User: The target is a TusA family sulfurtransferase from Acinetobacter: MENMDLGRINLQGLRCPIPILRIKRMLKNNSDLKNLEVITDHLDVVKDIYLFCQKNEYGCVDQRINDTEFLIVIKI

The starting binder is a nanobody, numbered sequentially along its chain: QLQLVESGGGLVQAGGSLRLSCTASGSTLASGWFRQGPGKEREFVAYIVTRSGSTYYADSVKGRFTISRDNAKNTLYLQMNSLKSEDTAVYYCAAVALYGPATQVWGKGTRVTVSS

In silico complex, binder last:
Amino acid sequence: MENMDLGRINLQGLRCPIPILRIKRMLKNNSDLKNLEVITDHLDVVKDIYLFCQKNEYGCVDQRINDTEFLIVIKI
Amino acid sequence: QLQLVESGGGLVQAGGSLRLSCTASGSTLASGWFRQGPGKEREFVAYIVTRSGSTYYADSVKGRFTISRDNAKNTLYLQMNSLKSEDTAVYYCAAVALYGPATQVWGKGTRVTVSS
Repeated sequence: MENMDLGRINLQGLRCPIPILRIKRMLKNNSDLKNLEVITDHLDVVKDIYLFCQKNEYGCVDQRINDTEFLIVIKI
Repeated sequence: QLQLVESGGGLVQAGGSLRLSCTASGSTLASGWFRQGPGKEREFVAYIVTRSGSTYYADSVKGRFTISRDNAKNTLYLQMNSLKSEDTAVYYCAAVALYGPATQVWGKGTRVTVSS
């Protein structure tokens, strides 16, 4: 029995510090998560997510997927 | 270290189709395709998150390109339909390993030329 503990969170339209608080809450409420997919439309949020990942020793990768959106995949 | 080998590039006429393949030496967290046209910077084409199957596409290829995986073979595909001359590029496979450091690694690339 495989339990795929994937989370996805849409943070479009949100500015710092709200995105990081949302991610922290999601991780706290879902302790079994292994991967979190994040969508954001603001470069400052991408940078904050990277700093958050660095601080917590999470792996993360980001991709600009169109003119306005970034995908970040976080490995917990 | 994760290793990636692309194949399937070639010469094709505009309006035609081509399928690219990329075999990974191990399991991936996420993988995708990027391309670099003549005199241009490398750009995002498509990405897939391995376990969820979620797919993401650049606007320029939506509706024409399809990314998919065969998880048993650790093989990533890019089906390219309705090809245009602006799709001419070296196509690179990229992936992040499922285990170990979350570093994106790159293949050597496969050339796609679309003639008018």

Where does it sit?

Reply: All structures and binding effects here are computed, not measured. The nanobody lies mainly against the target's strands. Binder S52, S54 and Y56 hydrogen-bond to target E37, and Y56 also rests on target I39, I65 and L71. Binder F34, Y47 and Q104 meet target Q63, while binder L29 lies against target N35, V73 and K75. The backbones of binder L98 and G100 hydrogen-bond to that same lysine.

User: Does S54N+Y99S make this nanobody a better binder?

Reply: Yes, a far better one by prediction, and it becomes the parent sequence. Binder N54 keeps the hydrogen bond to target E37 and adds packing against it, while position 99 only grazes target K75 either way. Binder Y47 gains a hydrogen bond to target Q63, and Y56 loses contact with target I65. Asparagine's longer reach may help, but this variant cannot separate the two mutations.

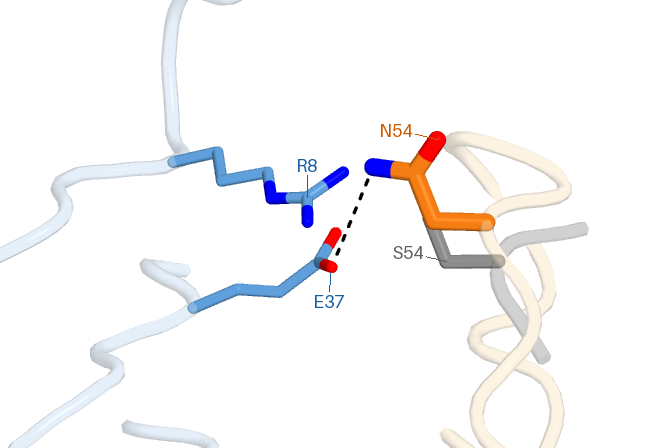
Binder S54N beside target R8 and E37, with the old side chain gray, the new one orange and target residues blue. Here and below, any dashes link polar atoms that lie close in one sampled model; the text follows the consensus of the predictions, so the two can differ.

User: Were the binder to carry R51Y, how would it fare?

Reply: Likely worse than the parent sequence, so R51 stays. The arginine only brushes target K34 and N35, whereas tyrosine rests against K34. That added contact does not explain the decline.

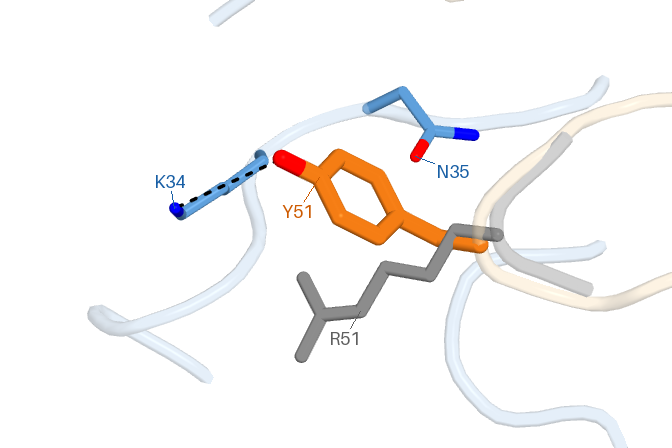
Binder R51Y with target K34 and N35.

User: Is the A30L variant an upgrade or a downgrade?

Reply: A predicted upgrade, and it is carried forward. Alanine makes no lasting contact, but leucine reaches target V61 and V73. Binder Y56 regains target I65, although Y47 leaves target L71, and both Y47 and Q104 lose their hydrogen bonds to target Q63. Covering the hydrophobic valines plausibly outweighs those losses.

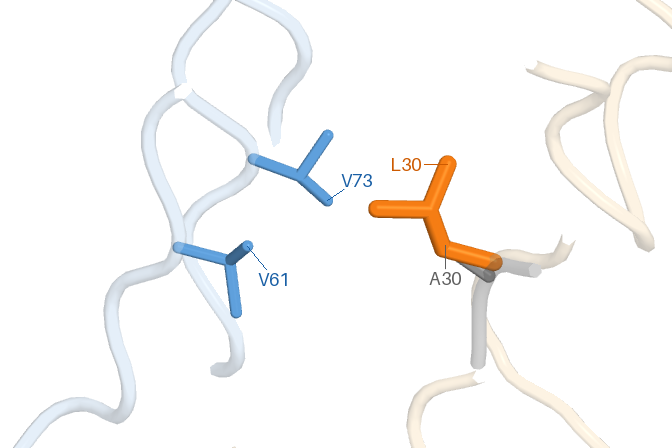
Binder A30L with target V61 and V73.

User: What consequence does Q104R have for binding?

Reply: Essentially none is predicted, so the parent sequence keeps Q104. The glutamine has no stable partner here, while arginine hydrogen-bonds to target Q63 and the backbone of D62. The backbone of binder A97 also bonds to target K75. These bonds may only repay the cost of taking a flexible, charged side chain out of water.

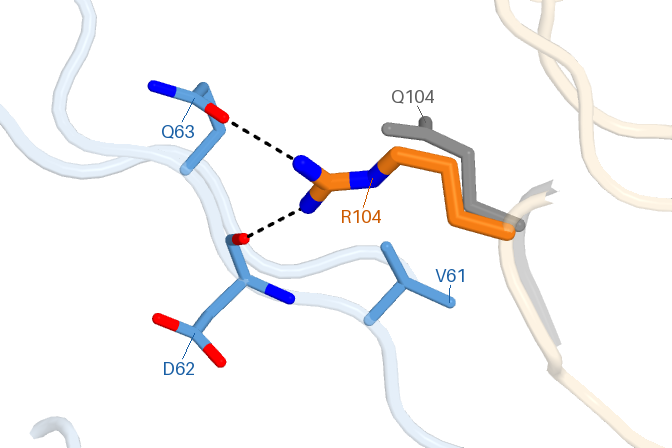
Binder Q104R with target V61, D62 and Q63.

User: Would G100Y disrupt binding?

Reply: Yes, severely, according to the prediction. Binder G100 hydrogen-bonds through its backbone to target K75, but the tyrosine variant cannot be placed reliably. The loop may need glycine's small size or its unusual backbone angles.

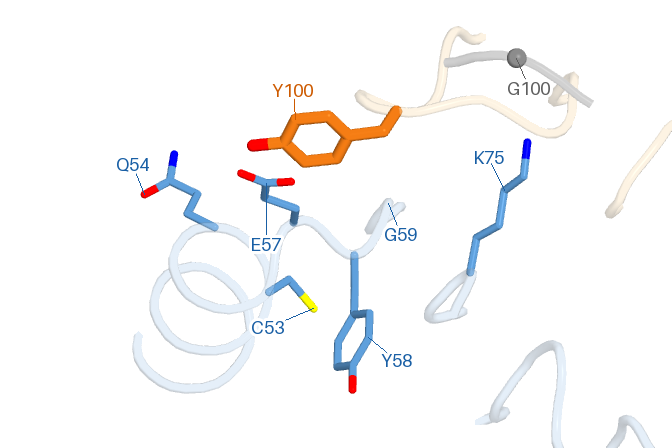
Binder G100Y, laid onto the parent's pose, with target C53, Q54, E57, Y58, G59 and K75.

User: Does R51N improve the binder?

Reply: No, predicted binding is about the same, and R51 remains. Arginine skims target L6 and N35, and asparagine skims only N35, while binder N54 picks up packing against target E37. Position 51 seems to contribute little in this parent sequence.

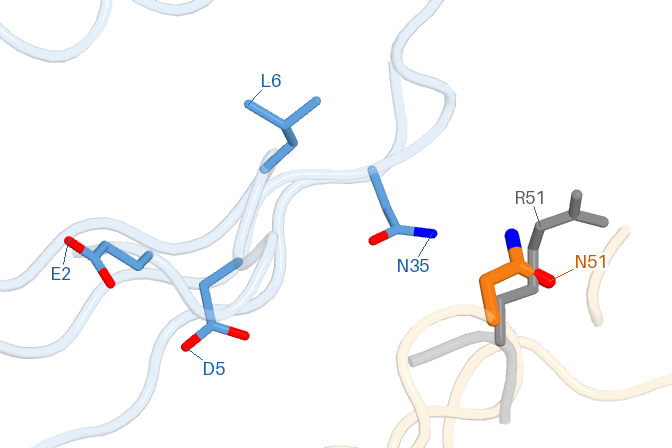
Binder R51N with target E2, D5, L6 and N35.

User: How would the binder fare with S99Y?

Reply: Likely worse than the parent sequence. Either residue hardly reaches target K75, and the backbone of binder A97 gains a hydrogen bond to that lysine, so the contacts offer no explanation. This reversal does isolate position 99, suggesting that serine supplies some of the gain from S54N+Y99S.

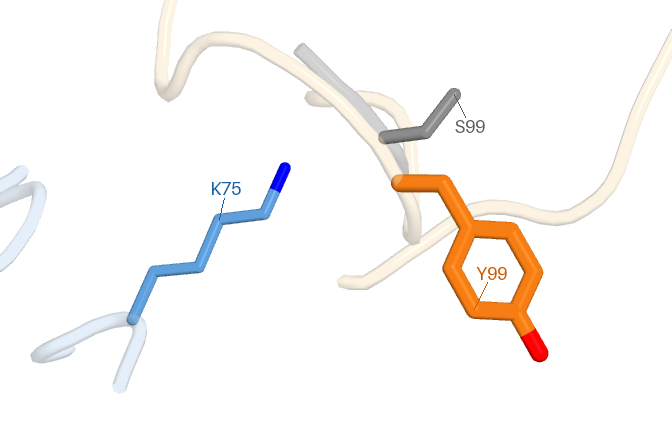
Binder S99Y with target K75.

User: For binding, is G100A an upgrade or a downgrade?

Reply: A large computed downgrade. The backbone hydrogen bond to target K75 disappears, and alanine finds no lasting contact. Binder L29 also loses target N35 and K75, and binder A102 loses target G59. Since even a methyl group is costly, the loop's shape probably depends on glycine.

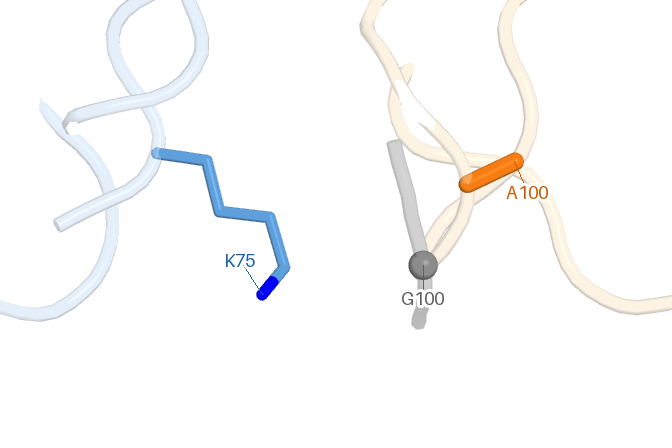
Binder G100A with target K75.

User: What does L29F+Y47Q do to binding?

Reply: Predicted binding becomes much weaker. In the parent sequence, L29 sits against target N35, V73 and K75, and Y47 against target Q63. The variant has no dependable placement. Phenylalanine may crowd its site, or glutamine may lack the ring's broad surface, but neither mutation can be blamed alone.

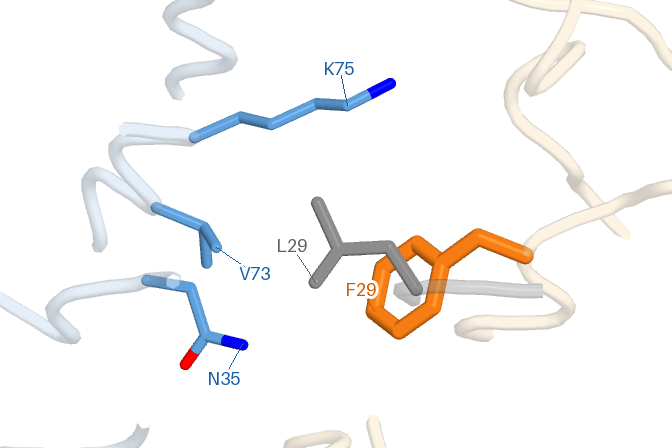
Binder L29F, laid onto the parent's pose, with target N35, V73 and K75.

User: Would L29V+Y56I disrupt binding?

Reply: Yes, heavy disruption is expected, and no clear binding arrangement emerges. Valine shortens the side chain that reaches target N35, V73 and K75. Binder Y56 hydrogen-bonds to target R8 and E37 while covering I39, I65 and L71, and isoleucine has neither its hydroxyl nor its ring. Either loss could matter.

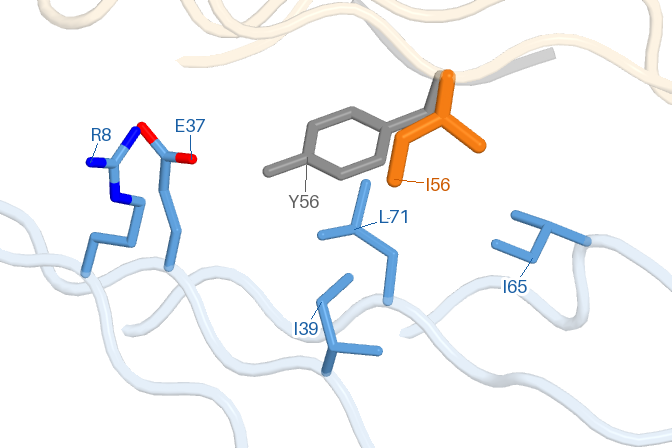
Binder Y56I with target R8, E37, I39, I65 and L71.

User: Does A102M make it a better binder?

Reply: Yes, in the predictions, and this variant becomes the parent sequence. Alanine touches only target G59, whereas methionine extends across G59, C60, V61 and K75. Its flexible, nonpolar chain probably fills space along the strands. Binder R51 gains packing against target L6, and N54 against target E37, while L29 gives up target N35 and K75.

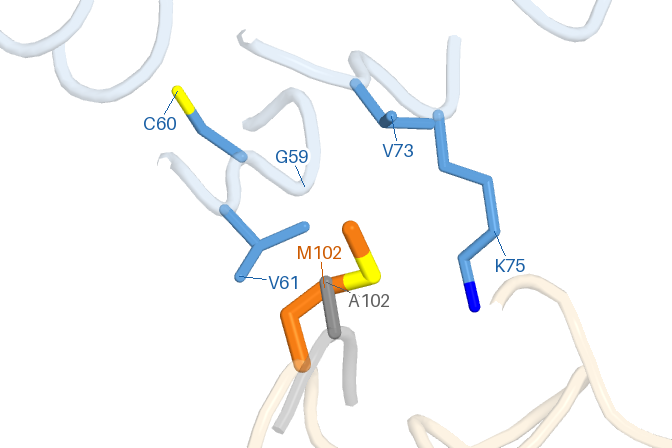
Binder A102M with target G59, C60, V61, V73 and K75.

User: Were the binder to carry Y47S, how would it compare?

Reply: Likely far worse than the parent sequence. Tyrosine leans on target Q63, but serine merely grazes target I65. The binder shifts, its V96 meeting target V61 and its L30 leaving target V73. The ring may act as a brace that sets the binder's orientation.

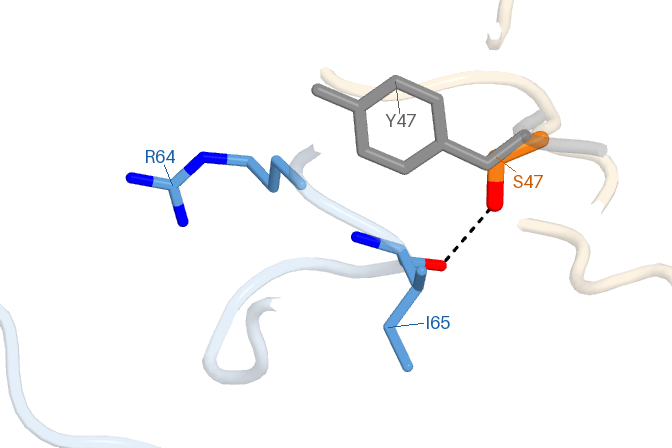
Binder Y47S, with the parent laid onto the new pose, beside target R64 and I65.

User: Is M102P an upgrade or a downgrade?

Reply: A steep downgrade in modelled binding. Proline keeps target G59 but loses C60, V61 and K75, and the binder changes position. It lacks methionine's reach, and its constrained backbone may also distort the loop.

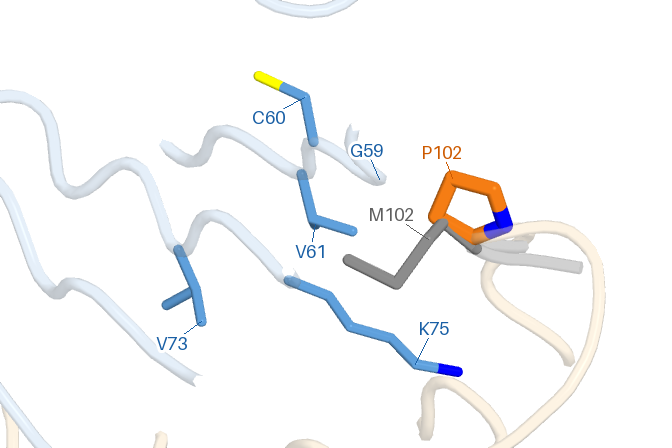
Binder M102P with target G59, C60, V61, V73 and K75.

User: What effect does L30Y have?

Reply: Binding is predicted to become much weaker. Leucine touches target V73 in this parent sequence, and tyrosine touches both V61 and V73, so contacts alone do not account for it. Alanine seems too short for this patch, and tyrosine perhaps too bulky or polar.

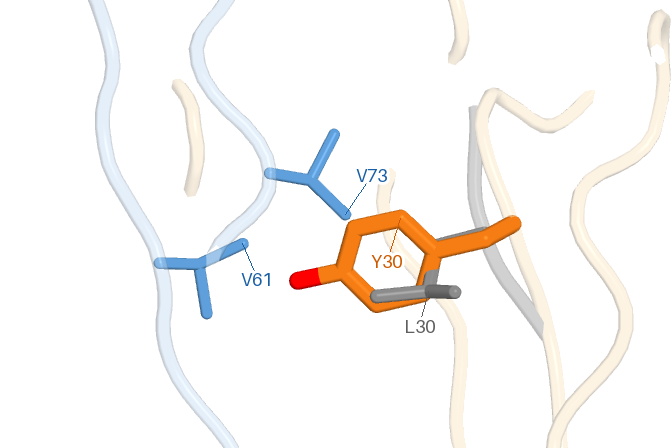
Binder L30Y with target V61 and V73.

User: Would L29F+S52G disrupt binding?

Reply: Yes, predicted binding falls sharply, and the variant's position is uncertain. In the parent sequence, L29 rests on target V73 and S52 hydrogen-bonds to target E37 through a hydroxyl that glycine lacks. Both variants containing L29F fare badly, which casts suspicion on phenylalanine without isolating it.

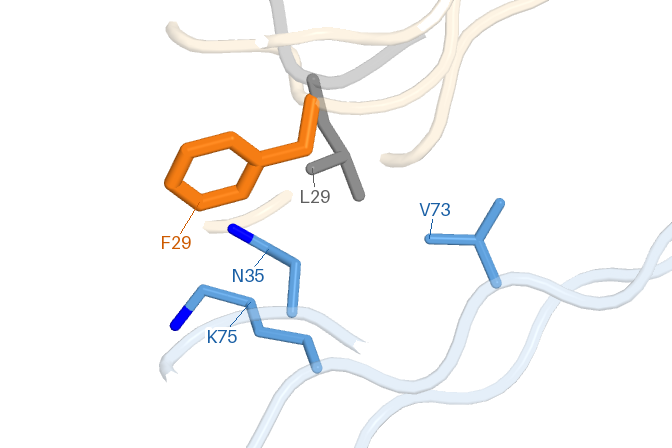
Binder L29F with target N35, V73 and K75.

User: How would the binder fare with R51L+S99D?

Reply: Likely far worse than the parent sequence, where R51 now forms a salt bridge with target D5 and lies against L6. Leucine loses that charge pairing and only brushes target L6 and N35. Aspartate at binder position 99, like serine, scarcely meets target K75, despite their opposite charges. The lost bridge may matter, but so may the new aspartate.

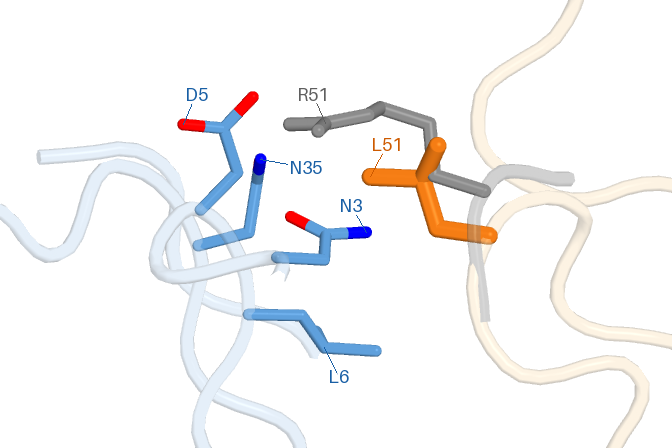
Binder R51L with target N3, D5, L6 and N35.

User: Which design is best overall?

Reply: The one carrying A30L+S54N+Y99S+A102M, which has a confidently modelled interface and is predicted to bind far better than the start: QLQLVESGGGLVQAGGSLRLSCTASGSTLLSGWFRQGPGKEREFVAYIVTRSGNTYYADSVKGRFTISRDNAKNTLYLQMNSLKSEDTAVYYCAAVALSGPMTQVWGKGTRVTVSS

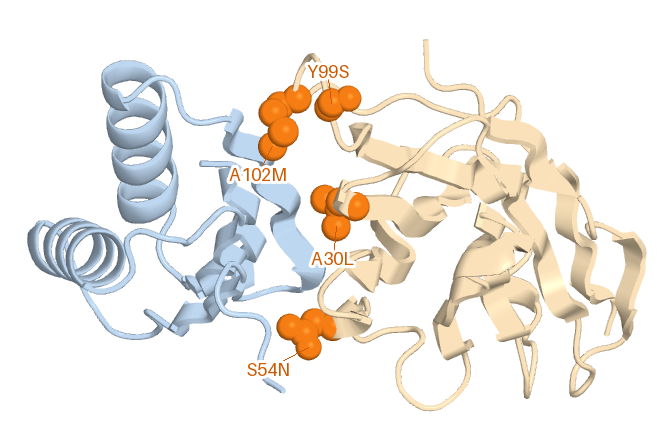
The whole final complex, with the target pale blue, the binder pale orange and side chains that differ from the start as orange spheres.

User: What does this target want from a binder?

Reply: The predictions favor hydrogen-bond donors around target E37, supplied by binder S52, N54 and Y56, with the tyrosine also bonding to target R8 and covering I39, I65 and L71. They favor aromatic support against target Q63 and I65 from binder F34, F44 and Y47, though only Y47 is varied. Over target G59 to V61 and V73, they prefer nonpolar side chains of fitting length: leucine at binder position 30, methionine at 102 and, less certainly, leucine at 29.

Near target K75, which bonds to the backbone of binder L98, they favor serine at 99 and glycine at 100. Arginine at binder position 51 can pair with target D5, although asparagine does as well in an earlier parent sequence.

They argue against a side chain at binder position 100, proline at 102, serine at 47, and tyrosine at 30, 51 or 99. Extra hydrogen bonds alone, as with Q104R, need not improve predicted binding.